# Fitting an antibody to a helix-turn-helix regulator

The starting design was an antibody Fv lying across a helical face of its target, a helix-turn-helix transcriptional regulator from Erysipelotrichaceae. The structures, and all the gains, losses and ties described here, are computational estimates rather than measurements.

Target: MKSPQNVVKGETMNPHEIGVTLRKLRGIRTIKTVAQALGVTESAVANWENGIRIPRDEMKKRIAEYYGVKAGEIFFEE

Starting design: VH: EVQLVESGGGLVQPGGSLRLSCAASEFDFSKKFFSWVRQAPGKGLEWVSVILFKDNTNYADSVKGRFTISRDSSKNTLYLQMNSLRAEDTAVYYCARDRILNYFDYWGQGTLVTVSS VL: DIQMTQPPSPLFASVGDRVTITCRASQSIRRFLAWYQQKPGKAPKLLIYKASTLQSGVPSRFSGSGSETEFTLTISSLQPDDFATYYCQQYYGDGITFGQGTKVEIK

This is the structural model for those sequences.
């Protein structure tokens, strides 16, 4: 049985591609600012941006809403 | 049929200021991201600045503190305020639709800025 | 900054040739690379993004390959419309940098 991390819901992007996108969206904001707005730790934000972890599906929606973009533009292959 | 039209270029002396405009048509401007990219005569392309949403901007080091990118979504218009201009700022300035990763799928035709004594 | 290097220009070719243009990054940019075509007096046109994904409306004779530090744009059979300058561009790092361009000229 496939693990949840390995289940492909269409075309999930590579963790490093997601991380680069999140870092570019954060821009001049600090990691602390984003972490506080999303209700997560600074480590969580850093780990996403460095490609160490992929946000869970509910968090993907919250991140997309926070940055004002579509989740597909961050998290899924076109 | 997305169109980007730059304007406001011209001749200006070193130390002067100029504001470039880029009019966008045929899409919801407020939901798109834009960059300015320039090209000195006979030279390659150089990214200048990006605006993602109202309060998130970034700049090339060569223009930080001198250039300000902004937009007015009610007018579908992007701006580049250029202050303290130098001879090395001489270029054709393009506005381009920026995919959020900073690659550019639509470009205007450019406006020439010449900084010369 | 991540430097992007394209081999010496111009590259001379004839209609029908298979043309290969290379681009090297000073550090790994994974697959965060785009290719543009530019003709004199015109704005650049996006050809390829994510190293190998063809932009909508671009002829299928154009293809891209590579990852990390070495990338290639290939024109499988050069057409008269393809004489132009080609730029690679990295979008991995905080800065955005372009190669200096490779001009494809008629032999």
């Amino acid at each position: 049985m496939k693990s949840p991390q390995n289940v492909v819901k269409g075309e999930t992007m590579n963790p490093h591609e997601i991380g680069v996108t999140l870092r570019k969206l954060r821009g001049i904001r600090t990691i602390k600012t984003v972490a506080q707005a999303l209700g997560v730790t600074e480590s969580a934000v850093a780990n996403w941006e460095n490609g160490i972890r992929i946000p869970r599906d509910e968090m993907k929606k919250r991140i997309a809403e926070y940055y004002g973009v579509k989740a597909g533009e961050i998290f899924f292959e076109e | 049929e997305v169109q980007l039209v730059e304007s406001g270029g011209g001749l200006v002396q070193p130390g002067g200021s100029l504001r470039l405009s880029c009019a966008a048509s045929e899409f919801d401007f407020s939901k798109k991201f834009f960059s300015w990219v320039r090209q000195a005569p006979g030279k390659g392309l150089e990214w200048v600045s990006v605006i993602l949403f109202k309060d998130n901007t970034n700049y090339a080091d060569s223009v930080k503190g001198r250039f300000t990118i902004s937009r007015d979504s009610s007018k579908n218009t992007l701006y580049l305020q250029m202050n303290s201009l130098r001879a090395e700022d001489t270029a054709v300035y393009y506005c381009a639709r920026d995919r959020i990763l900073n690659y550019f799928d639509y470009w205007g035709q450019g406006t020439l800025v010449t900084v010369s004594s | 900054d991540i430097q992007m290097t394209q081999p010496p220009s111009p590259l001379f070719a004839s209609v029908g040739d298979r043309v290969t243009i290379t681009c090297r990054a000073s550090q790994s940019i994974r697959r965060f690379l785009a290719w543009y075509q530019q003709k004199p007096g015109k704005a650049p046109k996006l050809l390829i993004y994510k190293a190998s994904t063809l932009q909508s409306g671009v002829p299928s004779r154009f293809s891209g390959s590579g990852s990390e530090t070495e990338f290639t744009l290939t024109i499988s059979s050069l057409q008269p419309d393809d004489f132009a300058t080609y730029y690679c561009q990295q979008y991995y790092g905080d800065g955005i940098t372009f190669g200096q361009g490779t001009k494809v000229e008629i032999k």

Heavy-chain residues carry the prefix H:, light-chain residues L:, and target residues none. Numbering runs sequentially along each chain, not by an antibody scheme.

H:Ile100 and H:Leu101, in CDR-H3, rested on a helical patch formed by Val20, Thr21 and Leu25. Lys24 made hydrogen bonds with H:Asn102 and the CDR-L3 backbone, while L:Arg30 and L:Phe32 covered His16, Glu17 and Val20. Salt bridges reached Arg23, Glu77 and Glu78. Each round mutated the best design so far, called the reference.

## CDR-H3 and the surrounding loops

In round 1, the predicted interaction with the target benefited from H:Asn102Trp. The asparagine had offered one hydrogen bond, to Lys24. Tryptophan lay against Met13, Glu17 and Lys24 and hydrogen-bonded to Thr21, while the H:Leu101 backbone picked up a bond to Lys24. An indole combines a broad face with a hydrogen-bond donor, which probably suited this partly polar surface. The variant became the reference.

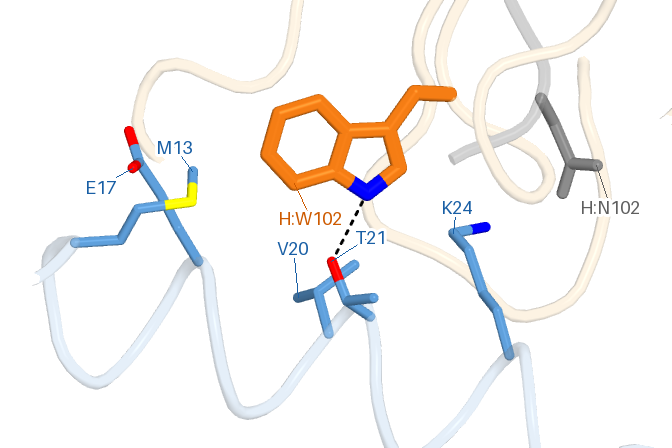
H:Asn102Trp beside Met13, Glu17, Thr21 and Lys24, with the old side chain gray, the new one orange and target residues blue. These views use one predicted model apiece and draw its polar contacts as dashes; the text follows the consensus of the predictions, so the two can differ.

With H:Lys54Tyr and L:Lys50Tyr in round 2, predicted binding weakened sharply, and the variant could not be placed reliably on the target. H:Lys54 had only grazed Tyr66, but L:Lys50 had formed salt bridges with Glu17 and Glu77. Removing a positive charge there is a plausible cause, though neither mutation was tried alone.

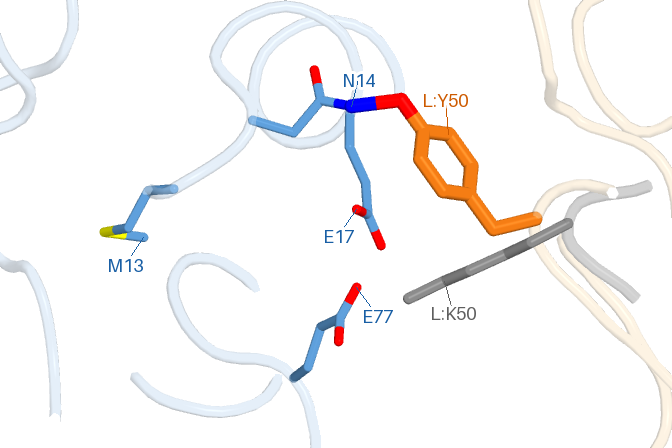
L:Lys50Tyr with Met13, Glu17 and Glu77.

Round 3's binder, with H:Phe53Asp, L:Arg30Leu and L:Tyr92Gly, was a stronger predicted hit than the reference. L:Leu30 traded arginine's hydrogen bond to His16 for packing against both His16 and Glu17. The other mutations gave up aromatic contacts with Gly68 and Val20.

The pose shifted, and H:Asn56 gained hydrogen bonds to the backbone of Arg26 and Ile28. Shedding two bulky rings may have let the antibody settle differently, but the credit cannot be divided. All three mutations were carried forward.

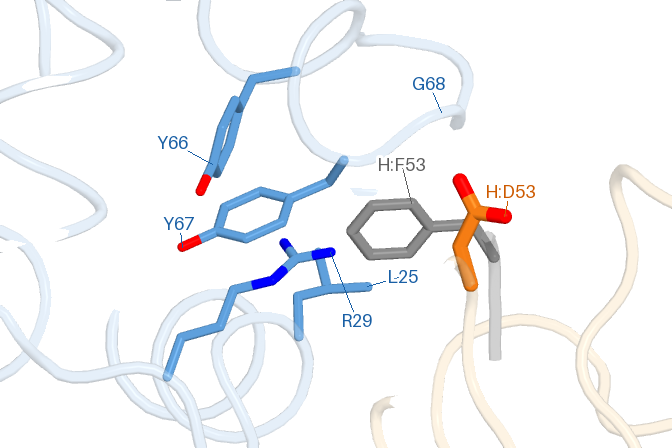
H:Phe53Asp with Arg29, Tyr67 and Gly68.

## The light-chain loops and their heavy-chain neighbors

Taking on L:Leu30Tyr and L:Gly93Ser in round 4 was expected to impair engagement severely. Tyrosine kept leucine's contact with His16 but missed Glu17, and two other light-chain residues lost touch with Pro4. Serine preserved the backbone hydrogen bond to Lys24. The larger ring may have fitted poorly, although replacing a flexible glycine could also have strained CDR-L3.

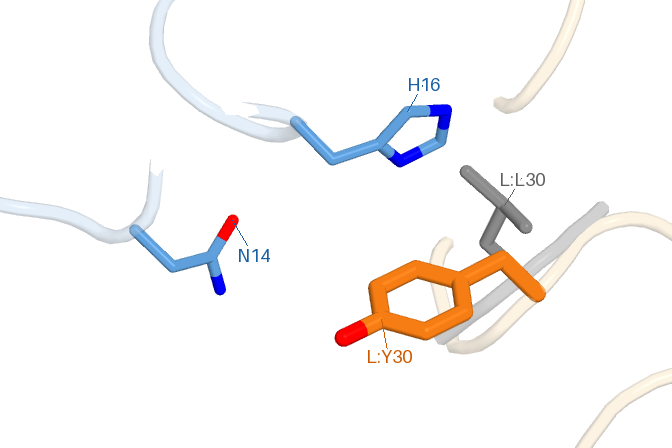
L:Leu30Tyr near Asn14 and His16, with the old binder laid onto the new pose.

For round 5's H:Asp53Trp and L:Tyr91Phe variant, computed binding strength shrank. Tryptophan leaned on Tyr66 and Tyr67, where aspartate had made little contact, but position 91 lost its backbone hydrogen bond to Lys24. Phenylalanine has the same backbone as tyrosine, so that loss suggests a small displacement, which either mutation might have caused.

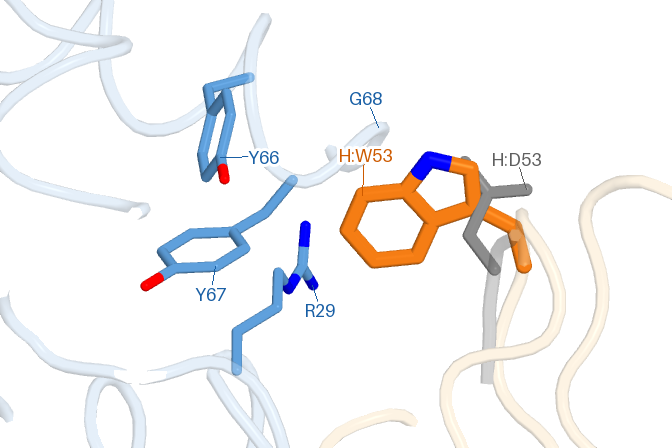
H:Asp53Trp with Arg29, Tyr66 and Tyr67.

Round 6 combined H:Phe33Leu, L:Arg31Tyr and L:Tyr91Glu, which lowered predicted affinity steeply and left no dependable pose. H:Phe33 had covered Leu25 and Val69, L:Arg31 had touched Pro4 and paired with Glu17 and Glu77, and L:Tyr91 had bonded to Lys24. As in round 2, a positive charge facing the glutamates was removed, but all three changes remain suspects.

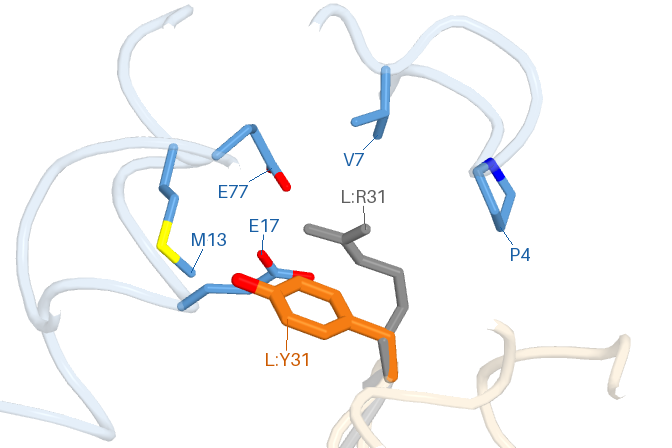
L:Arg31Tyr near Pro4, Glu17 and Glu77, with the variant laid onto the earlier design's pose.

## The patch around Thr21 and Leu25

The modelled interaction benefited from H:Ile100Phe and L:Gly95Thr in round 7. Isoleucine had been touching Val69 and Glu73; phenylalanine kept both and also reached Thr21. L:Thr95 made no lasting contact, where glycine had brushed Lys24.

Around them, H:Asn56 and H:Leu101 gained hydrogen bonds with Lys24, and H:Asp55 paired backbone to backbone with Ile28, although H:Phe33 lost its packing. A ring spanning more of the patch is an appealing explanation, but the threonine may have helped by shaping its loop. Both mutations entered the reference.

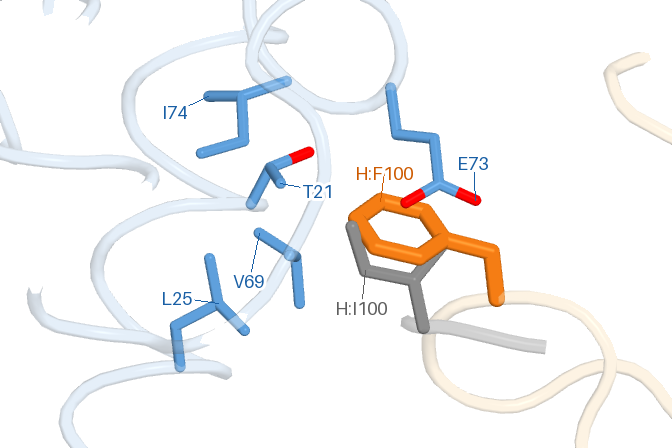
H:Ile100Phe among Thr21, Leu25, Val69 and Glu73.

With H:Arg99Lys, H:Phe100Asn and H:Leu101Glu in round 8, predicted binding fell drastically, and no convincing complex emerged. H:Arg99 had lacked a steady partner, whereas the other two had together covered Thr21, Lys24, Leu25, Val69 and Glu73. Polar replacements would probably pay to shed their water without restoring that hydrophobic packing.

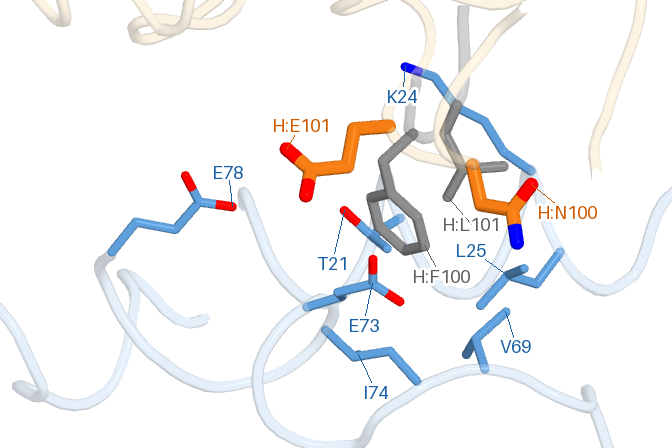
H:Leu101Glu and H:Phe100Asn near Thr21, Lys24, Leu25 and Val69, with the variant laid onto the earlier design's pose.

## The Ile28 loop and the light-chain rim

Round 9's binder, carrying H:Asp55Phe, L:Tyr91Trp and L:Gly92Met, was a weaker predicted hit than the reference. Each larger side chain added packing: phenylalanine against Ile28 and Arg29, tryptophan against Lys24, and methionine against Val20. The backbone hydrogen bonds at H:55 and L:91 survived. However, H:Leu101 lost Thr21, H:Trp102 exchanged Lys24 for Met13, and H:Asn56 left Gly27, so the added bulk may have disturbed the central fit.

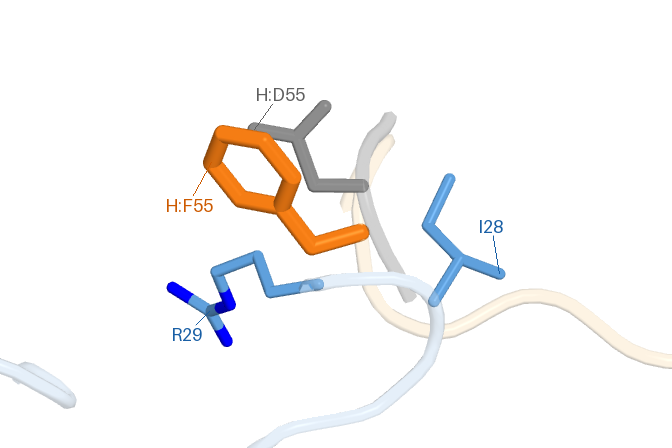
H:Asp55Phe beside Ile28 and Arg29.

Round 10 made only L:Leu30Thr, and engagement was expected to be badly impaired. Threonine still touched His16 and Glu17, and L:Lys50 even gained a salt bridge with Glu77, so the contacts do not explain the drop. Leucine's longer, wholly nonpolar side chain may have covered this spot better than a short, polar one.

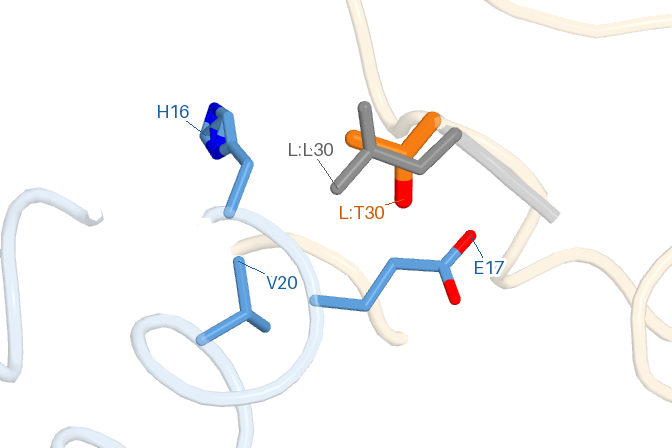
L:Leu30Thr with His16, Glu17 and Val20.

For the H:Asn56Tyr and L:Ser52Arg variant in round 11, modelled binding strength declined. Asparagine's compact amide had hydrogen-bonded to the backbone of Lys24 and Leu25 at the helix's end. Tyrosine replaced those bonds with packing against Ile28, and H:Asp55 lost its backbone pairing. Arginine reached Gln5 and the Pro4 backbone, where serine had had no stable partner. The lost bonds near the helix may have outweighed these peripheral gains.

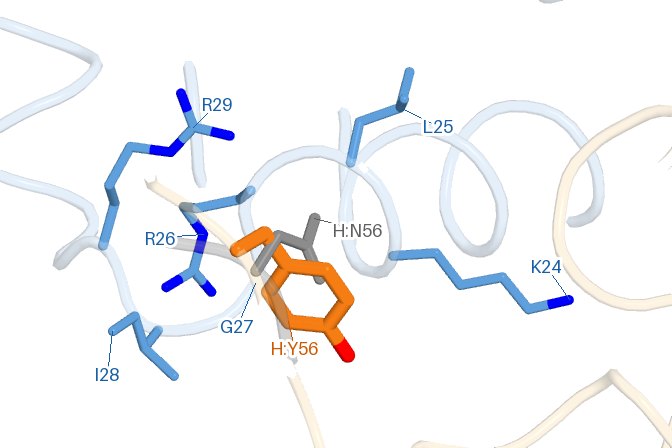
H:Asn56Tyr with Lys24, Leu25, Gly27 and Ile28.

Round 12 tried L:Ser52Tyr, which left predicted affinity about unchanged. Tyrosine settled against Pro4 and Val7 and hydrogen-bonded to the Pro4 backbone, while L:Lys50 lost its salt bridge with Glu17. These effects may have cancelled, or contacts with the target's N-terminal loop may be worth little. The reference kept its serine.

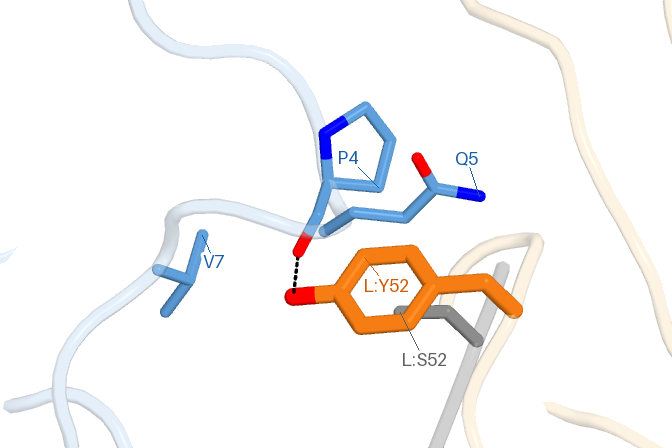
L:Ser52Tyr beside Pro4, Gln5 and Val7.

## Around Glu17 and Lys24

In round 13, the computed interaction suffered heavily with L:Lys50Glu and L:Gly93Gln, and the binder found no credible placement. The lysine had paired with Glu17, while the glycine had only skimmed Lys24. A glutamate facing Glu17 and Glu77 would probably be repelled. Still, both large losses involving L:Gly93 came with another mutation, so its contribution remains open.

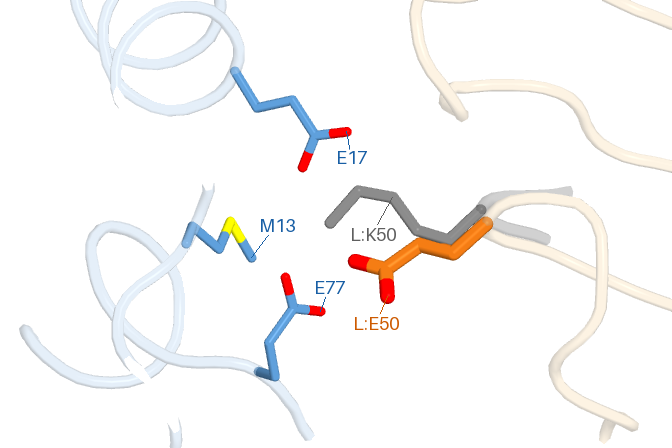
L:Lys50Glu near Met13, Glu17 and Glu77, with the variant laid onto the earlier design's pose.

With L:Phe32Leu in round 14, predicted binding weakened. Phenylalanine had spanned Glu17 and Val20, about one helical turn apart, whereas leucine reached only Val20. A new salt bridge from L:Lys50 to Glu77 did not make up the difference. The ring's breadth apparently mattered beyond hydrophobicity alone.

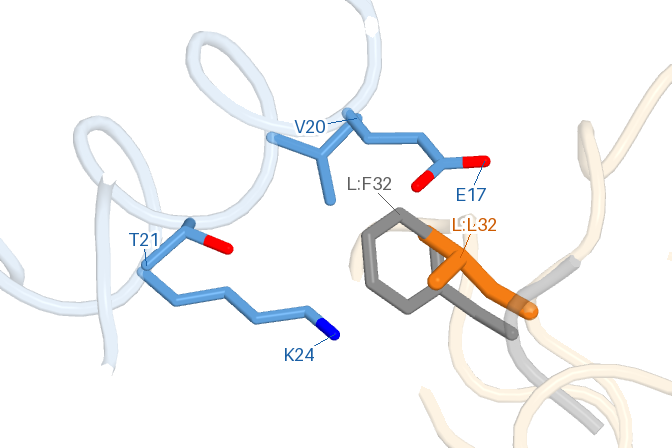
L:Phe32Leu with Glu17 and Val20.

Round 15's binder, with H:Leu101Ile, was a comparable predicted hit to the reference, which stayed in place. Isoleucine retained packing against Lys24 and Leu25 but lost the Thr21 contact and the backbone bond to Lys24. H:Asp55 also lost its bond to Ile28. This suggests that similar hydrophobic bulk was enough, and that these two hydrogen bonds were not essential.

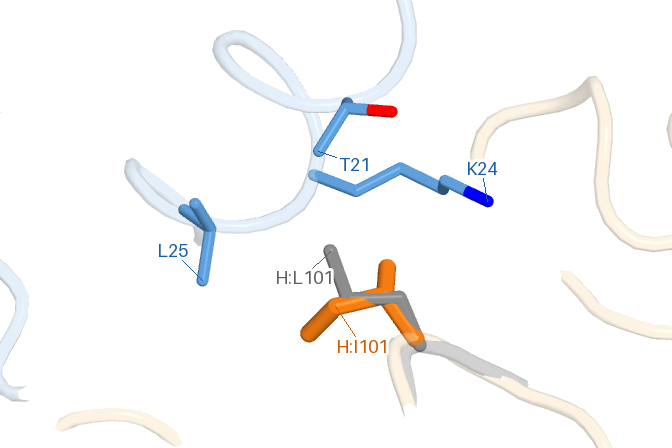
H:Leu101Ile with Thr21, Lys24 and Leu25.

In round 16, L:Tyr91Asp was expected to impair engagement. Aspartate replaced tyrosine's backbone hydrogen bond to Lys24 with packing and a salt bridge. H:Asn56 and H:Leu101 also lost their bonds to that lysine, despite new heavy-chain contacts with Leu25 and Arg26. The charge pair apparently could not compensate for losing the tyrosine and rearranging its surroundings.

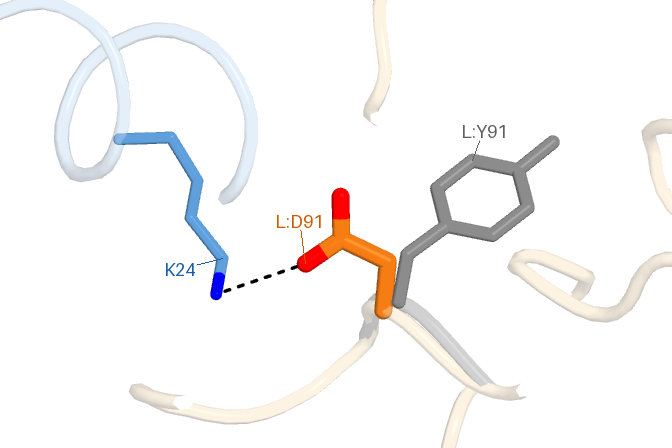
L:Tyr91Asp beside Lys24.

## What this target wants from a binder

The best design overall came from round 7 and carried H:Phe53Asp, H:Ile100Phe, H:Asn102Trp, L:Arg30Leu, L:Tyr92Gly and L:Gly95Thr. It was predicted to bind far better than the start, with a confidently modelled interface.

Final design: VH: EVQLVESGGGLVQPGGSLRLSCAASEFDFSKKFFSWVRQAPGKGLEWVSVILDKDNTNYADSVKGRFTISRDSSKNTLYLQMNSLRAEDTAVYYCARDRFLWYFDYWGQGTLVTVSS VL: DIQMTQPPSPLFASVGDRVTITCRASQSILRFLAWYQQKPGKAPKLLIYKASTLQSGVPSRFSGSGSETEFTLTISSLQPDDFATYYCQQYGGDTITFGQGTKVEIK

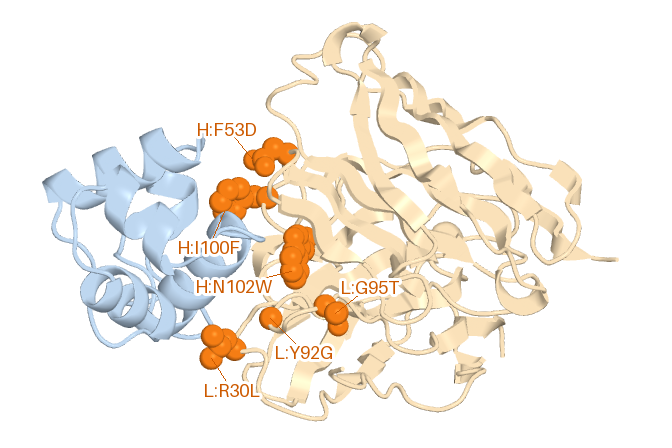
The final complex, with the target pale blue, the binder pale orange and side chains that differ from the start as orange spheres.

The predictions favor a hydrophobic CDR-H3 over Thr21, Lys24, Leu25 and Val69: phenylalanine at H:100, leucine or isoleucine at H:101, and tryptophan at H:102. Along His16, Glu17 and Val20, they favor leucine at L:30 and phenylalanine at L:32. Tyrosine at L:91 fared best beside Lys24.

Evidence from combined mutations also supports positive charges at L:31 and L:50, facing Glu17 and Glu77, and a compact hydrogen-bonding side chain at H:56 for the backbone of Lys24 and Leu25.

The predictions argue against polar replacements at H:100 and H:101, acidic residues at L:50 or L:91, and smaller side chains at L:30 or L:32. Extra bulk at the rim was neutral at best, and new contacts there were no reason to disturb the fit along the central helix.